User: The target is a DUF6894 family protein from Pseudoroseomonas vastitatis.

Target sequence: MPRFFFDFKDAKLEVRDGEGVDFSSHEEARKEGLATLAGLVRDRMCASHYDPFAMDIRDESGQVFFTATLTLDMRWTDQLSG

Starting nanobody, numbered sequentially: QVQLQESGGGLVQAGGSLRLSCAASGSITHLAIMGWYRQAPGKQREFVAISYITYVNPAGSVKGRFTISRDNAKNTVYLQMNSLEPEDTAVYYCNVEVYGREYWGQGTQVTVSA

Predicted complex (target, then binder):
């Protein structure tokens, strides 16, 4: 099975996946990456972390073939001038 | 199928320390998001901390007092709890997210006396 590597990055930290996980295809790796991203979004929100962050998936050639970036734009509308 | 076993809970005096462990059995990878939640009597379950590879994310209410760590060779996540306060009294639950699925432990009781 091909091996894929799942990197995570935010404003303060970059986490590189040195071990990797085998999947049958790039599409299956992408599905797992999205499921992981969804969990991280929820858990970061539970910690009141709303900073932008990104996840990249690399294949064995070192090529990033999938990236997803989360950005939240939040503001109070009635209590702030804007 | 993933099964989780928490341990390390108990009774401790305020200012004391405890270390919780959660061992995952079954097929998981280092991509699993592993973490801790807690539920005090009469309250909703609340987030405590997660770990993903080397990324850690503690809740603001416990930042500086609690440290999450992980041993991927043992599929085990730890919560080191220092400077414990009576408000930390709760059932602590291990949580694992992997392969688009979420798994919960049975919980371990932590009681902090004044």
């Amino acid at each position: 099975m091909p091996r894929f590597f799942f990197d995570f990055k935010d404003a303060k930290l970059e986490v590189r996946d040195g071990e990797g996980v085998d999947f049958s295809s790039h599409e299956e790796a992408r599905k797992e990456g999205l499921a992981t991203l969804a969990g991280l979004v929820r858990d970061r929100m539970c910690a009141s972390h709303y900073d932008p962050f990104a996840m990249d998936i690399r294949d064995e050639s070192g090529q990033v073939f999938f990236t997803a970036t989360l950005t939240l734009d939040m503001r109070w509308t009635d209590q702030l001038s804007g | 199928q993933v099964q989780l076993q928490e341990s390390g809970g108990g009774l401790v005096q305020a200012g004391g320390s405890l270390r919780l462990s959660c061992a995952a059995s079954g097929s998981i990878t280092h991509l699993a998001i592993m973490g801790w939640y807690r539920q005090a009597p009469g309250k909703q379950r609340e987030f405590v901390a997660i770990s993903y590879i080397t990324y850690v994310n503690p809740a603001g209410s416990v930042k500086g007092r609690f440290t999450i760590s992980r041993d991927n060779a043992k599929n085990t996540v730890y919560l080191q709890m220092n400077s414990l306060e009576p408000e930390d009294t709760a059932v602590y639950y291990c949580n694992v997210e992997v392969y688009g699925r979420e798994y919960w432990g049975q919980g371990t009781q932590v009681t902090v006396s004044a």

Model: All structures and outcomes here come from computational prediction, and none has been tested experimentally.

User: What does p.Thr54Phe + p.Gly100Ile do to the nanobody?

Model: This design is inferior by the score. Thr54 in CDR2 only grazes target Val15, and Gly100 in CDR3 brushes target Glu32 and Ala35. With both enlarged, the binder has no reliable predicted placement, so neither swap can be singled out.

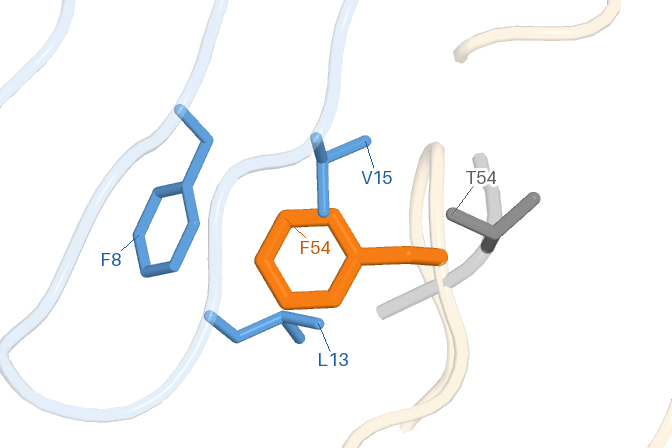
The p.Thr54Phe swap, overlaid on the earlier pose near target Phe8, Leu13 and Val15, with the old side chain gray, the new orange and the target blue. Only one of the repeated predictions is pictured each time, with dashes for its possible hydrogen bonds; the discussion ignores those that don't recur across predictions.

User: What about p.Tyr99Arg?

Model: It is expected to enhance affinity greatly and becomes the parent sequence. Tyr99 in CDR3 rests against Glu32 on the target's helix and hydrogen-bonds to it through the backbone. Arginine still lies against that glutamate and forms a salt bridge, so complementary charge probably explains the gain.

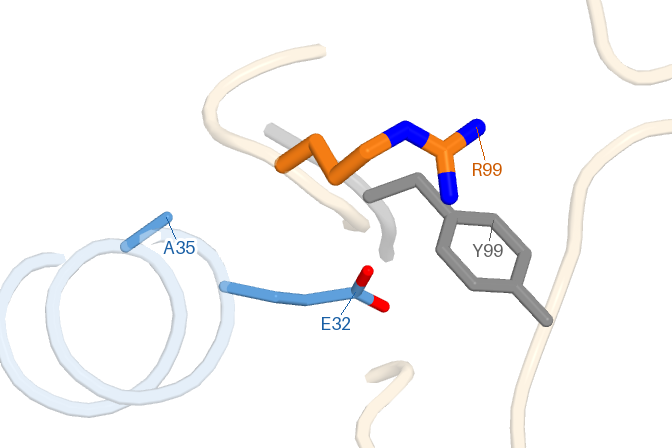
The p.Tyr99Arg swap beside target Glu32 and Ala35.

User: How does p.Thr29Asn + p.Thr54Asp + p.Glu97Gln fare?

Model: It is superior by the score, and all three swaps carry forward. In CDR1, Asn29 loses threonine's hydrogen bond to target Glu32 and only skims target Val21, while Asp54 stays peripheral. In CDR3, Gln97 gives up a salt bridge with target Arg42 but removes a negative charge beside target Asp43. That relief may help, though no swap is tested alone.

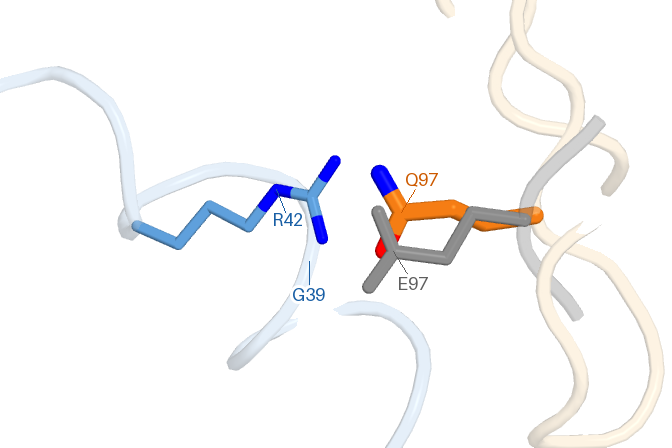
The p.Glu97Gln swap near target Gly39 and Arg42.

User: And p.Leu31Gly?

Model: Affinity is expected to fall. Leu31 in CDR1 sits against the target's hydrophobic Phe6 and Val21. Glycine hardly reaches Val21 and probably leaves that patch unfilled.

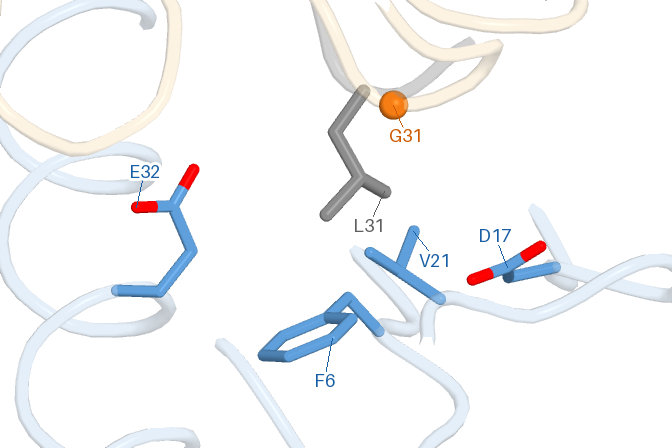
The p.Leu31Gly swap among target Phe6, Asp17, Val21 and Glu32.

User: What happens with p.Tyr55Lys?

Model: The score rates it inferior. Tyr55 in CDR2 covers target Phe8, Leu13, Val15 and Leu40 and hydrogen-bonds to target Arg44. Lysine keeps only Leu13 and Val15. A flexible, positive chain seems a poor substitute for a ring on a greasy surface bordered by arginine.

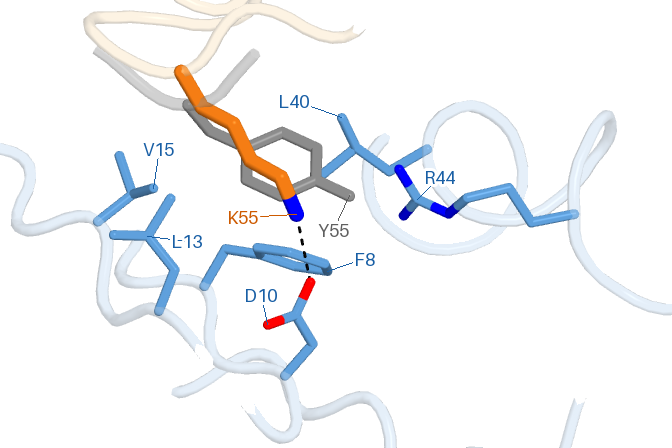
The p.Tyr55Lys swap with target Phe8, Leu13, Val15, Leu40 and Arg44.

User: How about p.Tyr55Arg + p.Arg99Tyr?

Model: A large reduction in affinity is expected. Arg55 makes no lasting target contact, forfeiting tyrosine's packing and hydrogen bond. Tyr99 keeps the backbone bond to target Glu32 but lacks the positive charge. Both swaps plausibly contribute, given the earlier designs at these positions.

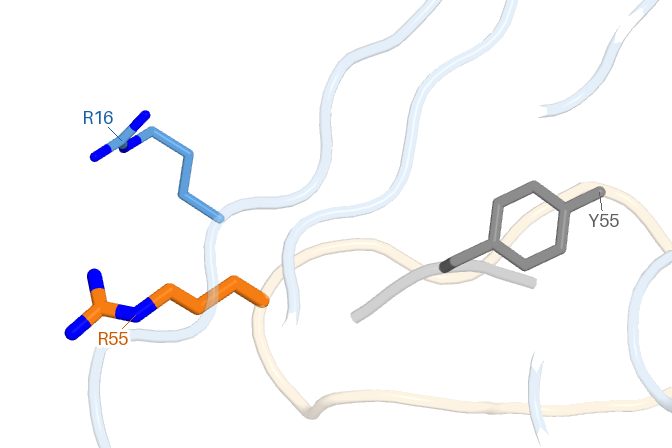
The p.Tyr55Arg swap near target Arg16, with the old binder overlaid on the new pose.

User: What comes of p.His30Thr + p.Asn95Tyr + p.Arg99His?

Model: This design is far inferior by the score. His30 in CDR1 touches target Asp17, Glu19 and Gly20, whereas threonine keeps only Glu19. In CDR3, Tyr95 turns a faint contact with target Arg42 into a hydrogen bond, and His99 hydrogen-bonds to target Glu32. Trading arginine for mostly neutral histidine may be costly, but the three effects cannot be separated.

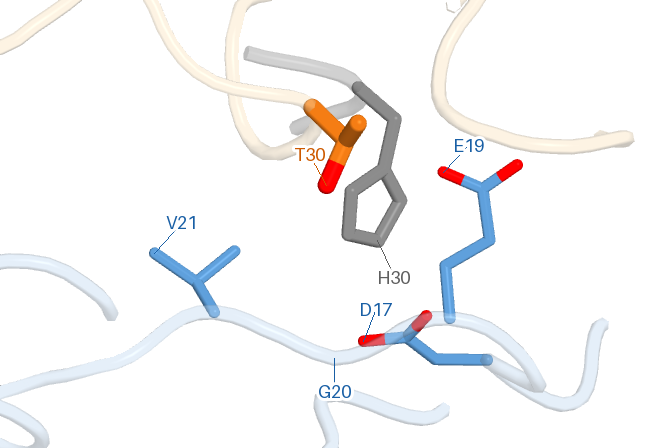
The p.His30Thr swap beside target Asp17, Glu19, Gly20 and Val21.

User: And p.His30Ser + p.Asn57Glu?

Model: The pair is expected to enhance affinity, giving a new parent sequence. Ser30 retains only target Glu19 from histidine's contacts. In CDR2, Asn57 scarcely meets target Arg44, while Glu57 lies against target Ala47 and His49 and hydrogen-bonds to the latter. Framework Phe47 also gains target Cys46 and Ala47. Glutamate's longer reach may help, but this design cannot divide the credit.

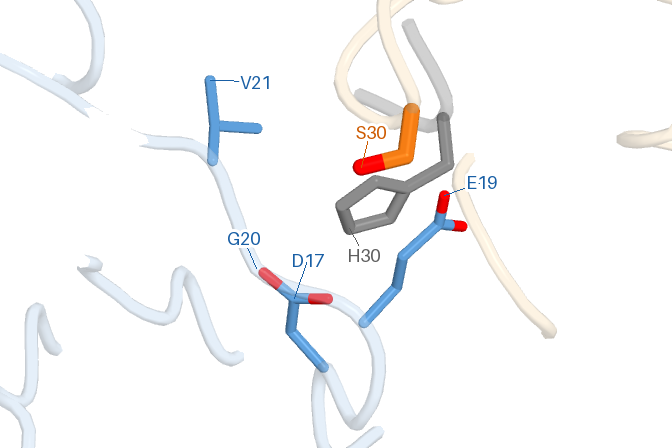
The p.His30Ser swap beside target Asp17, Glu19, Gly20 and Val21.

User: What does p.Leu31Phe do?

Model: It is expected to reduce affinity sharply. The ring keeps leucine's contacts with target Phe6 and Val21 and adds target Thr36. However, binder Tyr52 loses target Met55, and binder Tyr55 loses target Leu40. The extra bulk may disturb how the neighboring loop sits.

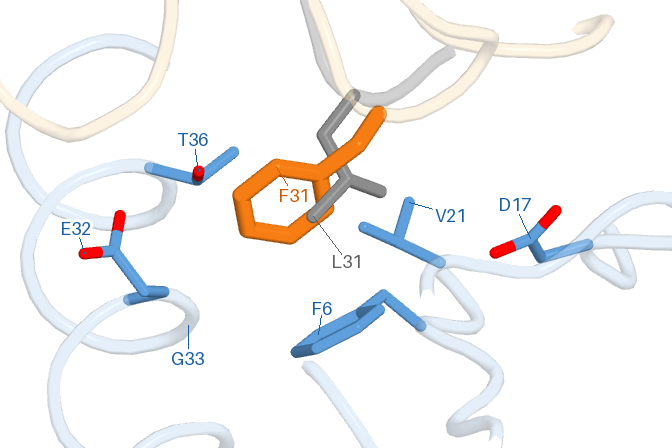
The p.Leu31Phe swap among target Phe6, Val21, Glu32 and Thr36.

User: How does p.Gln97Ser compare?

Model: The score is essentially unchanged, so Gln97 stays. In this parent sequence, glutamine touches target Gly39 and hydrogen-bonds to target Asp43. Serine bonds to target Arg42 instead, apparently an even trade.

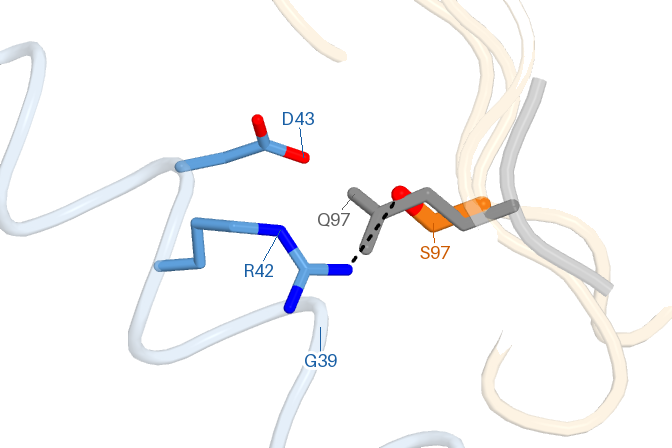
The p.Gln97Ser swap near target Gly39, Arg42 and Asp43.

User: And p.Gly100Ser?

Model: By the score, it is inferior. Glycine brushes target Ala35, and serine only brushes that and target Glu32, while binder Phe47 loses target Cys46 and Ala47. The local contacts do not explain the decline, though the loop may need glycine's backbone freedom.

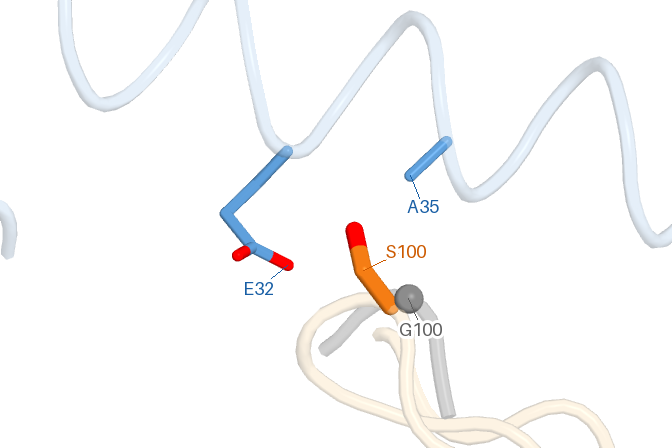
The p.Gly100Ser swap near target Glu32 and Ala35.

User: What about p.Ser30His + p.Ile33Asn?

Model: Together they are expected to reduce affinity. His30 regains its hydrogen bond to target Asp17 and its wider loop contacts. Ile33 in CDR1 lies along the target's helix at Thr36, Gly39 and Leu40, but polar asparagine keeps only Leu40. That lost packing may matter, although either swap could be responsible.

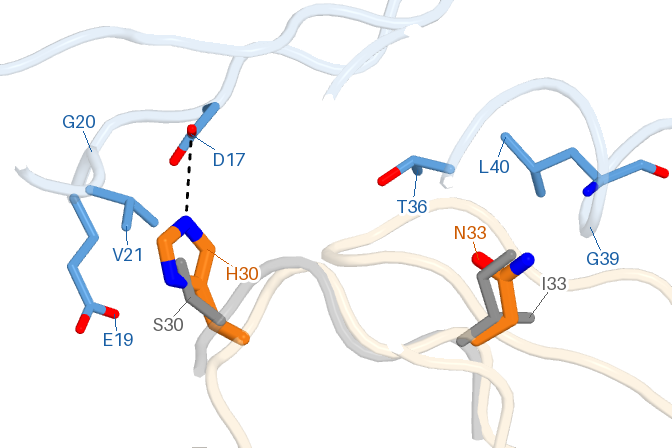
The p.Ser30His + p.Ile33Asn swaps with target Asp17, Glu19, Gly20, Thr36, Gly39 and Leu40.

User: How does p.Ile33Leu + p.Arg99Lys do?

Model: Expected affinity stays about level, and neither swap is kept. Leucine covers the same three helix residues as isoleucine. Lysine loses arginine's backbone bond and only grazes target Glu32, yet remains positive. Preserving hydrophobicity and charge may be enough here.

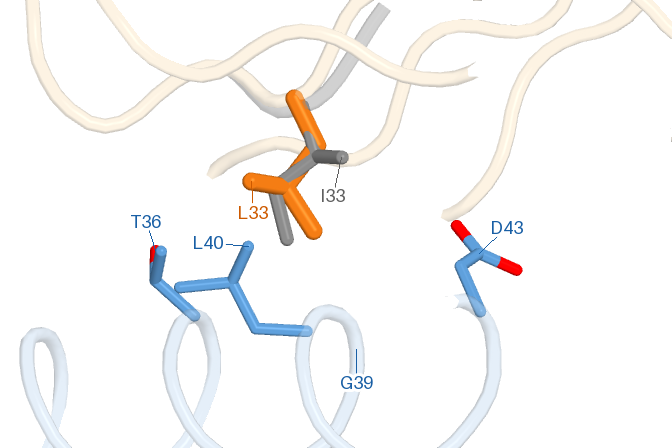
The p.Ile33Leu swap against target Thr36, Gly39, Leu40 and Asp43.

User: And p.Ser30His alone?

Model: It is inferior by the score. Histidine extends serine's contact with target Glu19 to Asp17, Gly20 and Val21, including a hydrogen bond to Asp17. Elsewhere, binder Phe47 loses target Asp43, and binder Tyr55 exchanges target Leu40 for Leu13. This isolates a preference for serine, although the richer local contacts do not explain it.

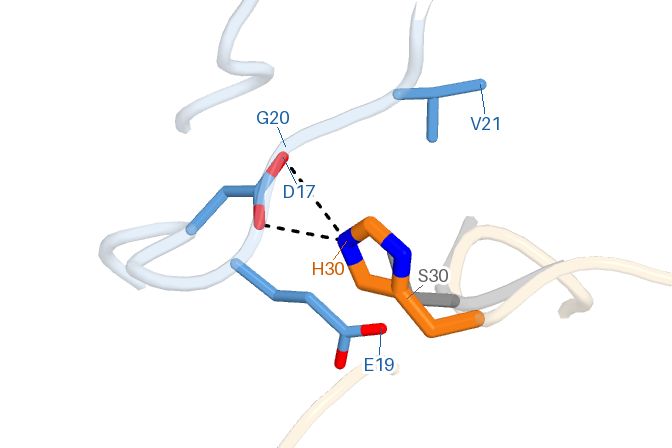
The p.Ser30His swap beside target Asp17, Glu19, Gly20 and Val21.

User: What follows from p.Glu102Arg?

Model: The score hardly moves, and Glu102 remains. This CDR3 glutamate forms a salt bridge with target Arg42. Arginine pairs with target Asp43 instead while sitting near the like-charged Arg42. With opposite charges adjacent on the target, either sign seems to find a partner.

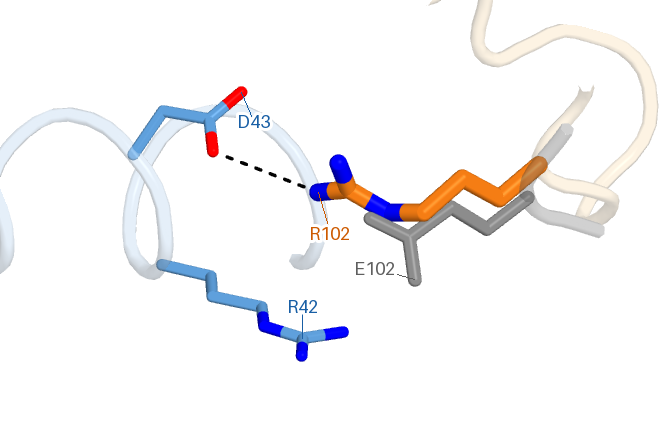
The p.Glu102Arg swap beside target Arg42 and Asp43.

User: And p.Gln97Asn?

Model: No real change in affinity is expected, so the parent sequence stands. The shorter amide loses the hydrogen bond to target Asp43 and only skims it and target Gly39. That bond appears dispensable, as with serine.

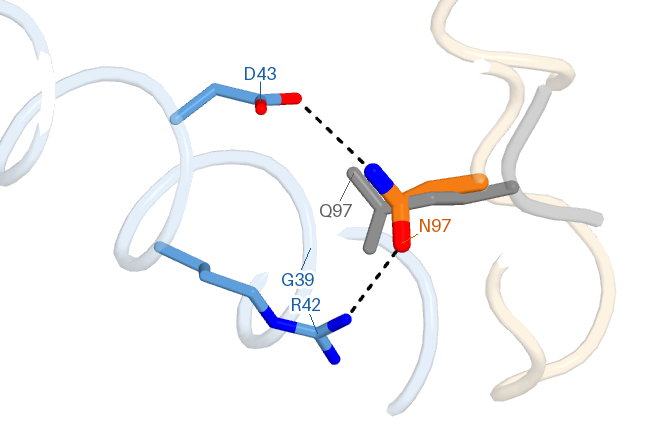
The p.Gln97Asn swap near target Gly39, Arg42 and Asp43.

User: What does p.Tyr52Phe do?

Model: This design is superior by the score and becomes the parent sequence. Tyr52 in CDR2 nestles among target Phe8, Thr36, Leu40 and Met55, hydrogen-bonding to the backbone of target Phe6. Phenylalanine drops that bond and Met55 but gains target Val15. Binder Leu31 now reaches target Phe8, and binder Asn29 bonds to target Glu32. A wholly nonpolar ring probably settles better into this largely hydrophobic site.

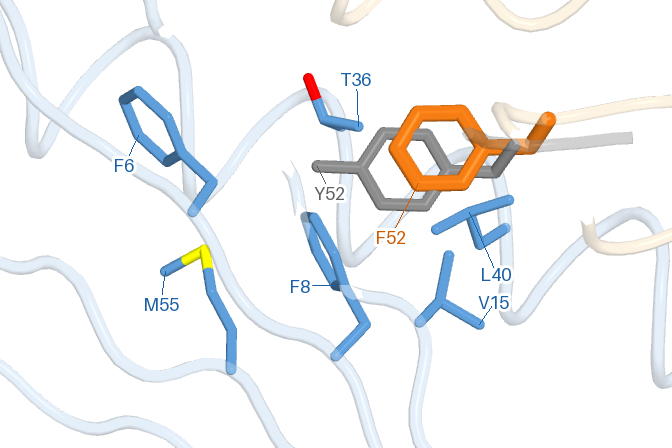
The p.Tyr52Phe swap among target Phe6, Phe8, Val15, Thr36, Leu40 and Met55.

User: How about p.Pro58Leu?

Model: It is comparable by the score and is not adopted. Either residue at this CDR2 position makes only glancing contact with target Ala47, so little appears to be at stake.

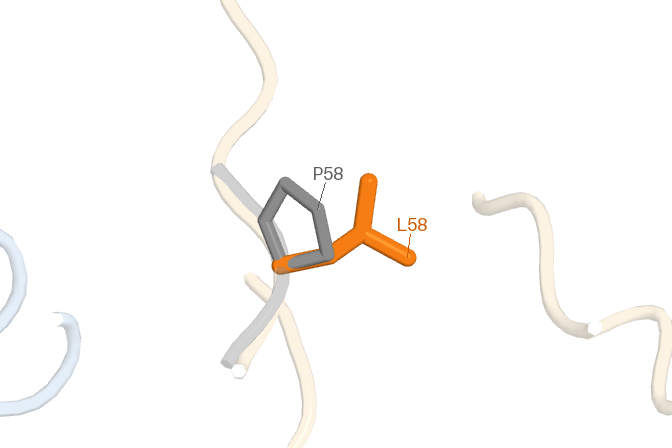
The p.Pro58Leu swap, with no target residue close enough to draw.

User: And p.Leu31Phe on this parent sequence?

Model: Affinity is expected to drop steeply. Leucine now contacts target Phe6, Phe8, Val21, Glu32 and Thr36, and phenylalanine exchanges Phe8 for target Phe23. Binder Asn29 and Ser30 lose their hydrogen bonds to target Glu32 and Asp17, respectively. Again, the ring seems too bulky for its neighbors to stay seated.

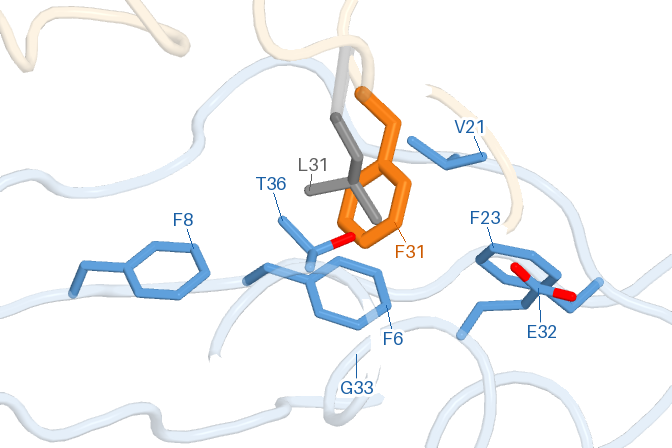
The p.Leu31Phe swap among target Phe6, Phe8, Val21, Phe23, Glu32 and Thr36.

User: Which design is best overall, and what does this target want?

Model: The best carries p.Thr29Asn + p.His30Ser + p.Tyr52Phe + p.Thr54Asp + p.Asn57Glu + p.Glu97Gln + p.Tyr99Arg. It is far superior to the start by the score, with a confidently predicted interface.

Its sequence: QVQLQESGGGLVQAGGSLRLSCAASGSINSLAIMGWYRQAPGKQREFVAISFIDYVEPAGSVKGRFTISRDNAKNTVYLQMNSLEPEDTAVYYCNVQVRGREYWGQGTQVTVSA

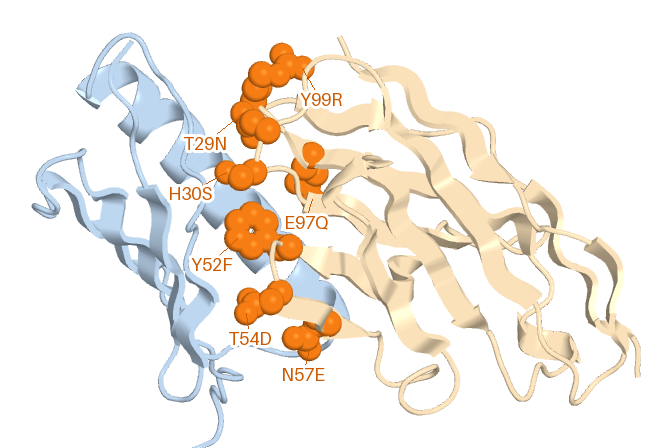
The whole final complex, with the target pale blue, the binder pale orange and the changed side chains as orange spheres.

The predictions favor a closely fitted hydrophobic center against the target's strands and helix. On the binder, that means leucine at 31, an aliphatic residue at 33, phenylalanine at 52 and tyrosine at 55, together covering target Phe6, Phe8, Leu13, Val15, Val21, Thr36 and Leu40.

Around it, they favor a positive residue at binder position 99 facing target Glu32, serine over histidine at 30, and glycine at 100. Glu57 reaches target His49, though its own contribution is not isolated. Framework Tyr37 and Phe47 meet the target from Arg42 to Ala47, but are never varied. Binder position 97 accepts several neutral polar residues, 102 accepts either charge, and 58 tolerates leucine.

The predictions argue against glycine or phenylalanine at binder position 31, a positive side chain at 55, and giving up the charge at 99. Added contacts or hydrogen bonds are no guarantee of a better design, and fit with the neighboring residues appears to matter more.